# Designing a minibinder against an XRE family transcriptional regulator

The target is an XRE family transcriptional regulator from Eubacteriales.

Target sequence: MDVKKSEIAEEISRLCEERNITSYELAKRSGLQESSVRNMFQKGTTPTYRTLLKMCEGLGLTIPQFFDRSSFLEKLPTEEKELMSIYLKLDQKDRGHLVAYARKLIAQNEKETTL

Starting minibinder: SEEELRDAAARLLVEVLIIELKSVKRRLKAQGVEDLDGLDVDEEEIEEMARQEPQAAVAYLRDVISQGRSLQ

Folding the sequences together gives this model.
């Protein structure tokens, strides 16, 4: 079936369209090859963090501004939003217990995946 | 502050999402998928992003994971 395109790449494309910035101009501002920017838009792949940082600087945005602008956090799956909400509602002691338990589970998972 | 608490929760979620991404990549490799360019995340870069902007790191990883799952 169709491969899902990166929402990050789509938002960068949308910002360029809003500002009448070509892929050439974005690449120039970002220190990237034009073909790399064009390929990202065509394939819809997520840029590396360093590439994203450079493109945001070229667009006059910080990383937090970029993600807040497009409501990326609002699109998270329900259970991830619930985890964040639960953490905020706990007192300091219970937050410590939650983090300790989660790290214990993480360590178990890494042992299972390192064969 | 509430923002600091949200950052702490996001950092925990980043750790979980890194494990999920590794699982997705392992399954894709077992299926013979060769082009994993969109899933090639530098762990040092993600750790830096999570330290500085943890909520953004969550959104970033979720985007990468979503692409990886669409390839399965």
């Amino acid at each position: 079936m169709d491969v899902k395109k990166s929402e990050i790449a789509e938002e960068i494309s949308r910002l360029c369209e809003e500002r009448n910035i070509t892929s050439y101009e974005l690449a120039k501002r970002s220190g990237l090859q034009e073909s790399s920017v064009r390929n990202m838009f065509q394939k819809g792949t997520t840029p590396t963090y360093r590439t994203l940082l450079k493109m945001c600087e070229g667009l006059g945005l910080t990383i937090p501004q970029f993600f807040d602008r497009s409501s990326f956090l609002e699109k998270l799956p329900t259970e991830e939003k619930e985890l964040m909400s639960i953490y905020l509602k706990l007192d300091q002691k219970d937050r410590g217990h939650l983090v300790a338990y989660a790290r214990k589970l993480i360590a178990q998972n890494e042992k299972e995946t390192t064969l | 502050s509430e923002e600091e608490l949200r950052d702490a929760a996001a950092r925990l979620l980043v750790e979980v999402l890194i494990i999920e991404l590794k699982s997705v990549k392992r399954r894709l490799k077992a299926q013979g998928v060769e082009d994993l360019d969109g899933l090639d995340v530098d762990e040092e870069e993600i750790e830096e992003m999570a330290r500085q902007e943890p909520q953004a790191a969550v959104a970033y990883l979720r985007d990468v994971i979503s692409q990886g799952r669409s390839l399965q």

All structures and effects on binding described here are computed predictions, and none has been tested in an experiment.

## 1. D63E

Binder Asp63, in helix 3, hydrogen-bonds to the target's Ser6, Thr46 and the backbone of Glu7, and rests against Ile8. D63E keeps the charge and adds one methylene group.

The modelled interaction gets much weaker than with the starting design. The mutant cannot be placed reliably on the target, so its contacts are unknown. Aspartate probably has just the reach to satisfy these closely spaced partners, while glutamate overshoots them.

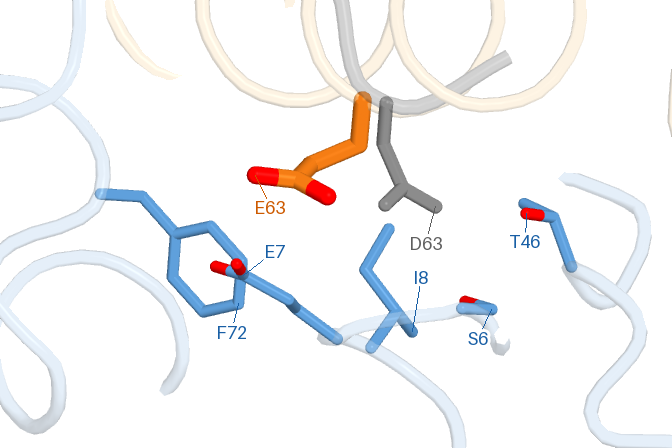
D63E beside target Ser6, Glu7, Ile8 and Thr46, with the old side chain in gray, the new one in orange and target residues in blue. The close-ups each come from a single predicted structure, whose polar contacts are dashed; the description keeps to bonds found in a majority of the models.

## 2. M49R

In helix 2 of the binder, Met49 lies against the target's Tyr49 and Phe67. M49R exchanges it for another long, flexible side chain, this one positively charged.

This greatly weakens the modelled interaction, and the starting design remains the best so far. No trustworthy bound arrangement emerges. A likely reason is the cost of taking a charged group out of water and pressing it into a largely nonpolar patch.

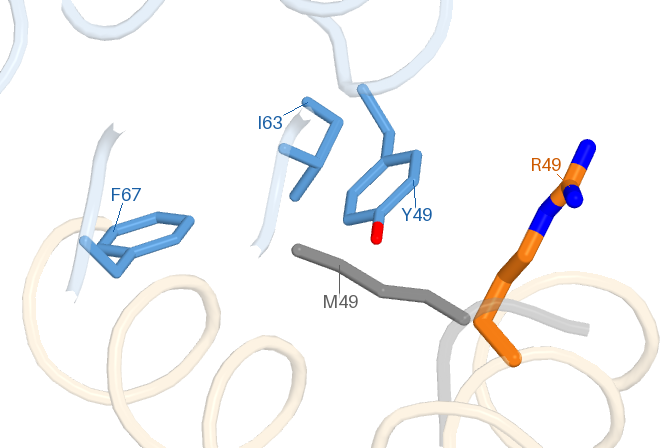
M49R with target Tyr49, Ile63 and Phe67.

## 3. Q67R

Binder Gln67, one turn along helix 3 from Asp63, touches the target's Ser6 and hydrogen-bonds to Thr46. Q67R replaces its amide with a longer, charged side chain.

The modelled interaction gets stronger, and this mutant becomes the best design so far. Arg67 gives up the bond to Thr46, forms one to the backbone of target Lys4, and lies along Lys5, Ser6 and Thr45. Its reach and its ability to donate hydrogen bonds seem to suit these loops, even with lysines nearby.

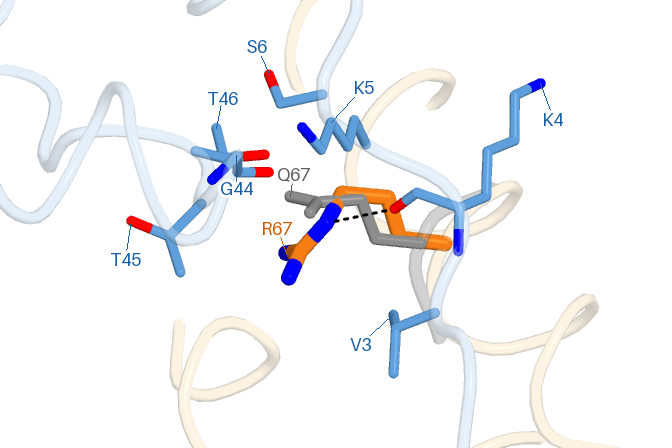
Q67R among target Lys4, Lys5, Ser6, Thr45 and Thr46.

## 4. M49F

With Q67R in place, M49F puts an aromatic ring where the binder's methionine meets target Tyr49 and Phe67.

The result is a stronger modelled interaction, so M49F is carried forward too. Phe49 keeps both aromatic neighbours and also reaches target Ile63. Taken with the arginine mutant, this suggests that the patch rewards nonpolar bulk, and that a broad, rigid ring fills it better than a flexible chain does.

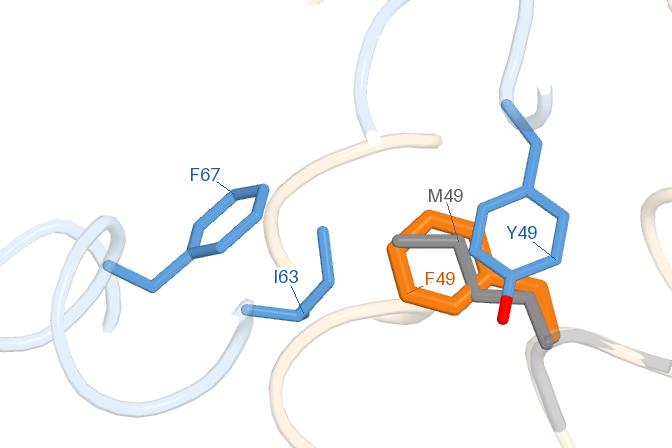
M49F next to target Tyr49, Ile63 and Phe67.

## 5. L5F

Near the start of helix 1, binder Leu5 sits against the target's Tyr87, Leu88 and Arg95. L5F also swaps a nonpolar chain for an aromatic ring.

Here the modelled interaction becomes much weaker, and leucine stays. Phe5 touches only Leu88. Other contacts disappear too, including that of binder Arg6 with Leu88 and the hydrogen bond from binder Arg67 to target Lys4. The flat ring may fit poorly where branched leucine sat, shifting the binder enough to disturb distant parts of the interface.

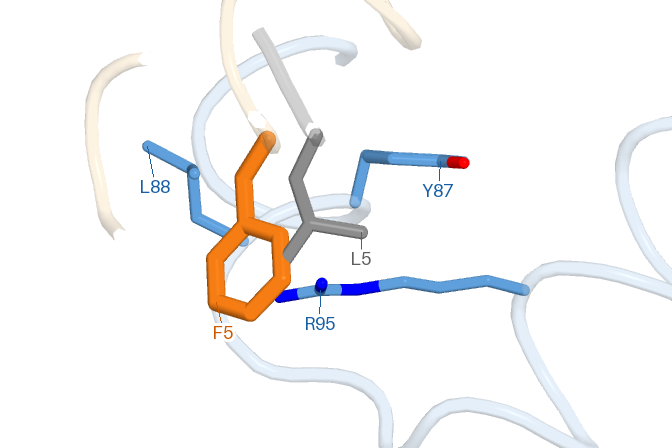
L5F with target Tyr87, Leu88 and Arg95.

## 6. Y60N

Binder Tyr60, in helix 3, contacts the target's Ile8 and Thr46 and hydrogen-bonds to the backbone of Pro47. Y60N substitutes a much smaller polar residue.

The modelled interaction weakens sharply, and the substitution is dropped. Asn60 still touches Ile8 and still bonds to the Pro47 backbone, but it loses Thr46, and some contacts of binder helix 1 go as well. Keeping that hydrogen bond is apparently not enough, which points to a role for the ring.

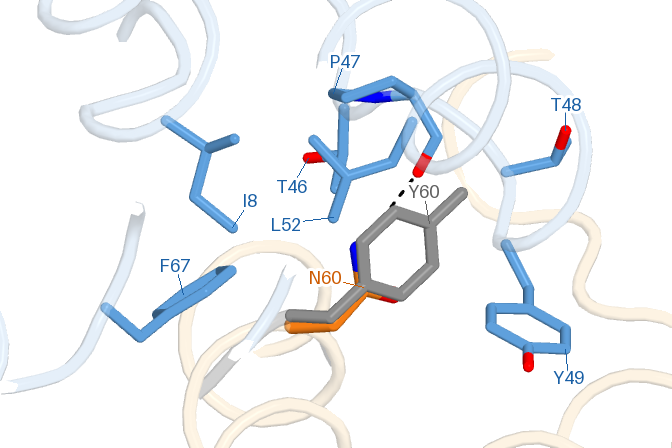
Y60N near target Ile8, Thr46, Pro47 and Phe67.

## 7. Y60V

Y60V replaces the same binder tyrosine, with its contacts to target Ile8, Thr46 and Pro47, with a small, branched, nonpolar residue.

Compared with the best design so far, the modelled interaction is far weaker, so Tyr60 is retained. The mutant's position on the target is too uncertain to read contacts from. Valine is probably too short to fill the ring's space, and its branching close to the backbone is also unfavorable in a helix.

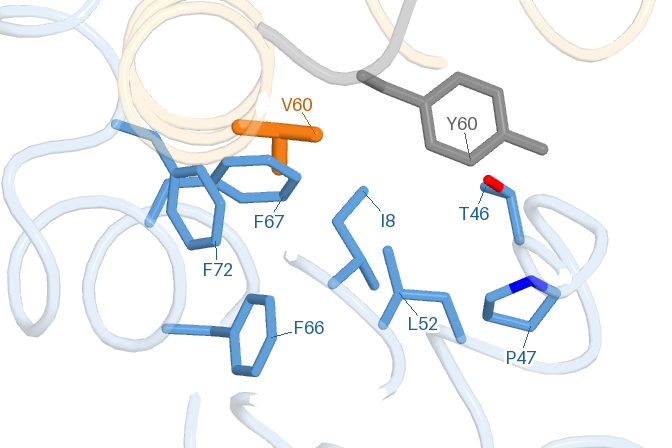
Y60V laid onto the earlier design's pose, with target Ile8, Thr46, Pro47 and Phe67.

## 8. S70R

Toward the end of helix 3, binder Ser70 touches target Lys4 and hydrogen-bonds to its backbone. S70R introduces a long, positive side chain.

The strength of the modelled interaction hardly changes, and serine is kept. Arg70 lies against target Val3 and Lys4, but it loses the backbone bond and brings its charge close to that of the lysine. Binder Leu71 also lets go of Val3. The gains and losses plausibly cancel.

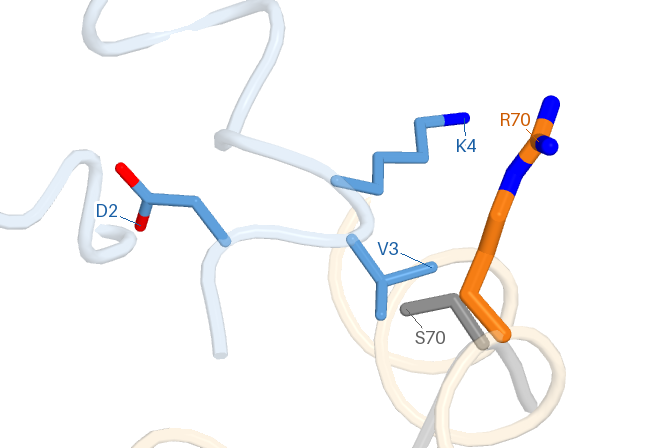
S70R beside target Asp2, Val3 and Lys4.

## 9. A8E

Binder Ala8, in helix 1, touches the target's Tyr87. A8E extends its methyl group into a longer side chain ending in a carboxylate.

This strengthens the modelled interaction, and A8E joins Q67R and M49F in the best design so far. Glu8 stays against Tyr87 and now hydrogen-bonds to it. A tyrosine hydroxyl is a good donor for a carboxylate, making this the likeliest source of the gain, although binder Val16 also picks up a contact with target Ile106.

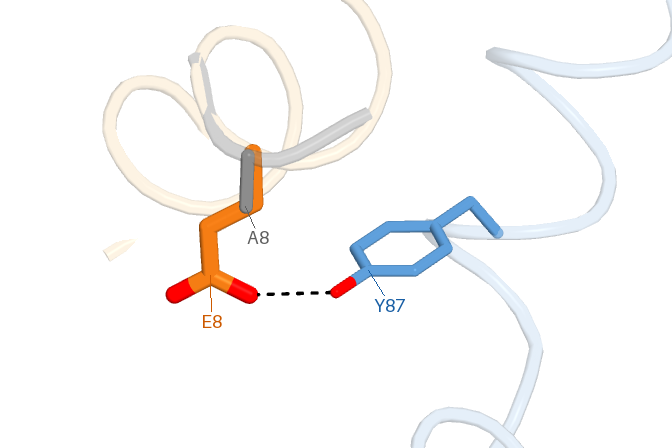
A8E and target Tyr87.

## 10. E2R

At the tip of helix 1, binder Glu2 leans on target Leu88. E2R reverses its charge.

The modelled interaction is about as strong as before, and the substitution is not adopted. Arg2 only grazes Leu88. Since leucine offers no partner for either charge, this peripheral position probably contributes little.

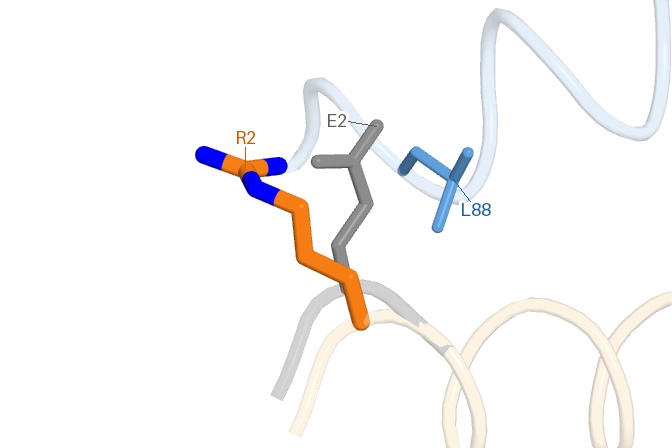
E2R and target Leu88.

## 11. E53S

Binder Glu53, in the loop between helices 2 and 3, rests on the target's Ile63 and Pro64. E53S shortens it and removes the charge.

There is no appreciable change in the modelled interaction, so Glu53 stays. Ser53 keeps Pro64 but no longer reaches Ile63. Neither the length nor the charge of glutamate appears essential beside these nonpolar residues.

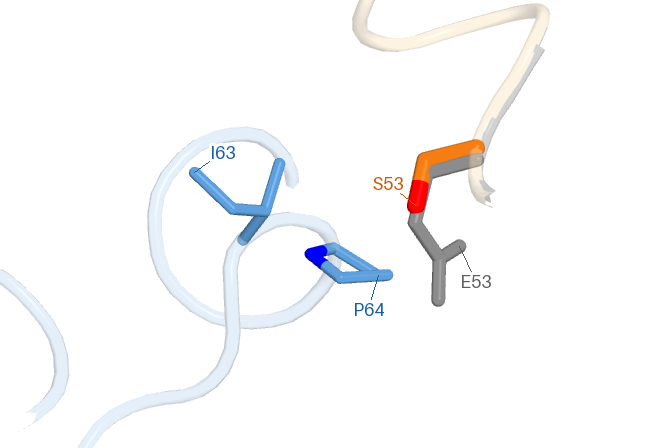
E53S with target Ile63 and Pro64.

## 12. L71M

Binder Leu71, at the end of helix 3, contacts target Val3. L71M offers an unbranched nonpolar chain of similar size.

The modelled interaction holds steady, and the best design so far is unchanged. Met71 touches Val3 as leucine does, suggesting that this contact near the ends of both chains needs no precise fit.

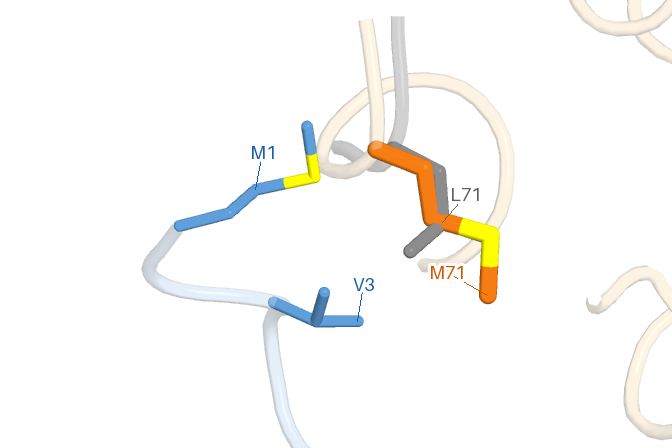
L71M near target Met1 and Val3.

## 13. R6I

In helix 1, binder Arg6 lies against target Leu88. R6I gives that leucine a fully nonpolar neighbour.

The modelled interaction gets neither clearly stronger nor clearly weaker, and arginine remains. Ile6 keeps the Leu88 contact. The hydrocarbon portion of arginine may already supply what this spot can use.

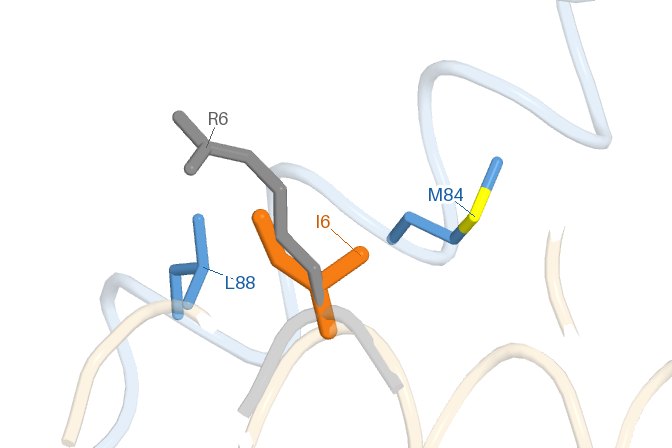
R6I beside target Met84 and Leu88.

## 14. Y60F

In the best design so far, binder Tyr60 touches target Ile8, Thr46 and Phe67 and hydrogen-bonds to the Pro47 backbone. Y60F removes only its hydroxyl.

This leaves the modelled interaction about the same, and tyrosine is kept. Phe60 lacks the hydrogen bond but sits against Ile8, Thr46, Pro47 and Thr48. Asparagine keeps the bond without the ring and fares badly, as does the small valine, so the aromatic ring appears to be what matters here.

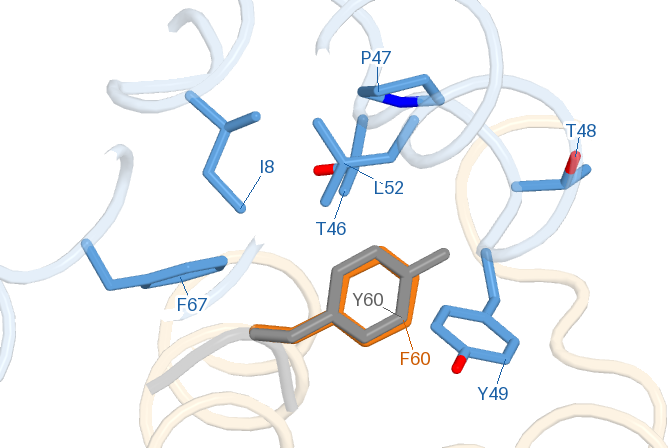
Y60F among target Ile8, Thr46, Pro47, Thr48 and Phe67.

## 15. A56T

Early in helix 3, binder Ala56 faces target Phe67. A56T adds a hydroxyl and a methyl group at that contact.

The modelled interaction gets weaker, so alanine stays. Thr56 still touches Phe67, while binder Ile18 and Lys22 lose contact with target Leu115. The local contacts do not explain the decline. Threonine may crowd a closely fitted spot, or it may support the helix less well than alanine.

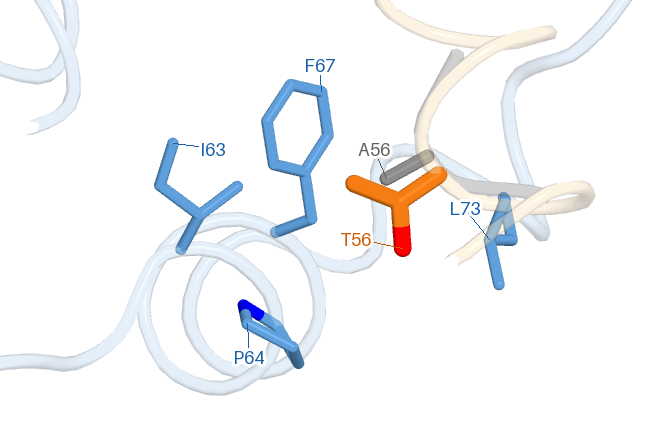
A56T with target Ile63, Pro64, Phe67 and Leu73.

## 16. L71F

L71F places an aromatic ring where binder Leu71 meets target Val3.

Little happens to the strength of the modelled interaction, and leucine is retained. Phe71 again contacts just Val3. With leucine, methionine and phenylalanine performing alike, the position seems indifferent to the shape of its nonpolar side chain.

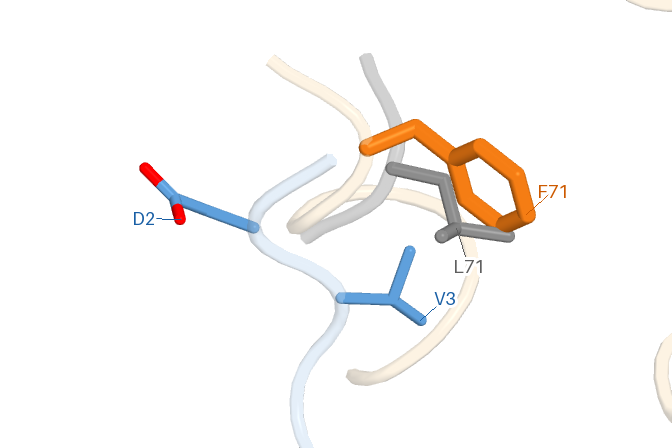
L71F near target Asp2 and Val3.

## 17. K25I

Binder Lys25, in helix 1, touches the target's terminal Leu115 and hydrogen-bonds to its backbone. K25I replaces it with a shorter side chain that has no amine.

The modelled interaction is essentially as strong as before, and the substitution is left out. Ile25 makes no consistent contact with the target, and binder Ile18 and Glu43 also lose Leu115. The target's tail may be mobile enough that holding it adds little.

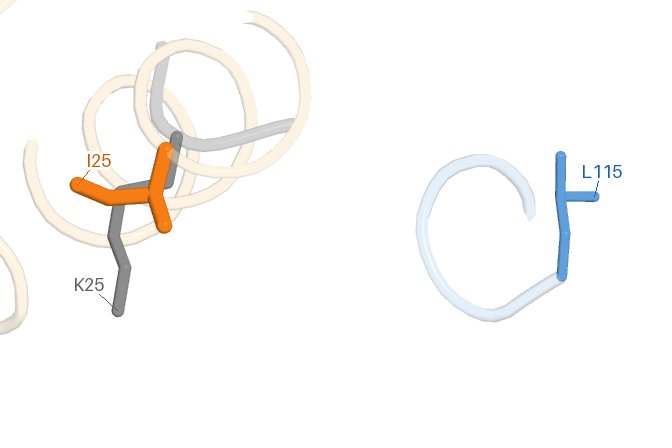
K25I and target Leu115.

## 18. D37E

In the loop after helix 1, binder Asp37 forms a salt bridge with target Lys43 and touches Thr45. D37E lengthens the acid by one methylene group.

The modelled interaction stays level, so Asp37 is kept. Glu37 preserves both the salt bridge and the Thr45 contact. A loop facing a flexible lysine can probably absorb the extra length, unlike the tight hydrogen-bond network around binder Asp63.

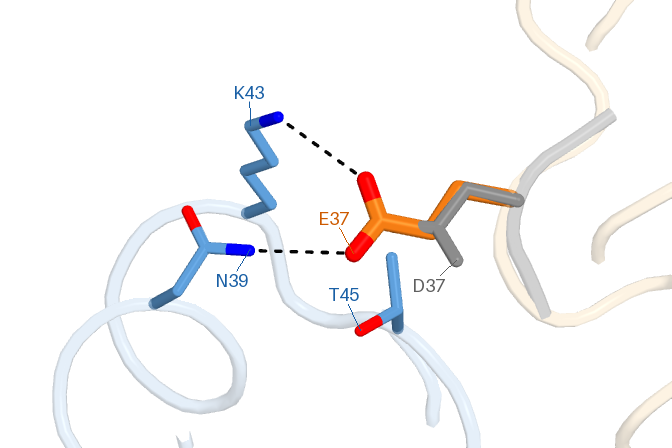
D37E beside target Asn39, Lys43 and Thr45.

## The best design and what the target favors

The best design overall carries A8E, M49F and Q67R. Its modelled interaction is much stronger than that of the starting design, and its interface is predicted with confidence.

Final sequence: SEEELRDEAARLLVEVLIIELKSVKRRLKAQGVEDLDGLDVDEEEIEEFARQEPQAAVAYLRDVISRGRSLQ

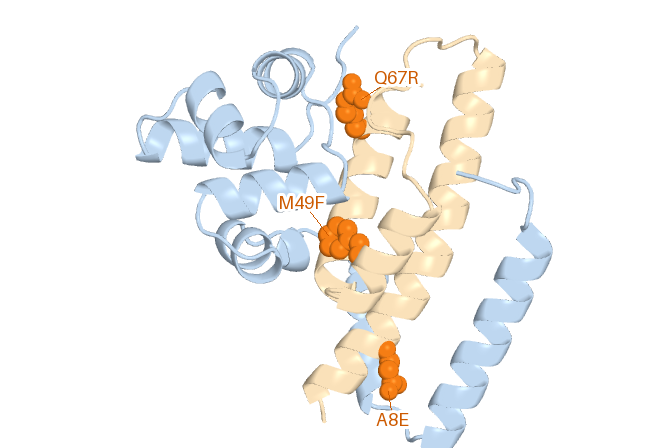
The whole final complex, with the target in pale blue, the binder in pale orange and the side chains of Glu8, Phe49 and Arg67 as orange spheres.

The predictions favor a binder whose helix 3 fits closely against the target segments around Ser6 and Thr46. That means an aromatic ring at binder position 60, a short aspartate at 63, and an arginine at 67, which in the final model bonds to the backbones of target Lys4 and Gly44. The nonpolar patch around target Phe67 is best served by phenylalanine at binder position 49 and a small alanine at 56.

On helix 1, the predictions favor leucine at 5 and a hydrogen-bonding glutamate at 8, both against target Tyr87. Salt bridges from binder Glu15 to target Arg103 and from binder Arg62 to target Glu80 are also present, though no mutant tests their worth.

Binder positions 2, 6, 25, 37, 53, 70 and 71 accept the substitutions tried with little predicted effect. The changes to avoid, according to the models, are lengthening Asp63, removing the ring at 60, putting arginine at 49, and enlarging Leu5 to phenylalanine or Ala56 to threonine.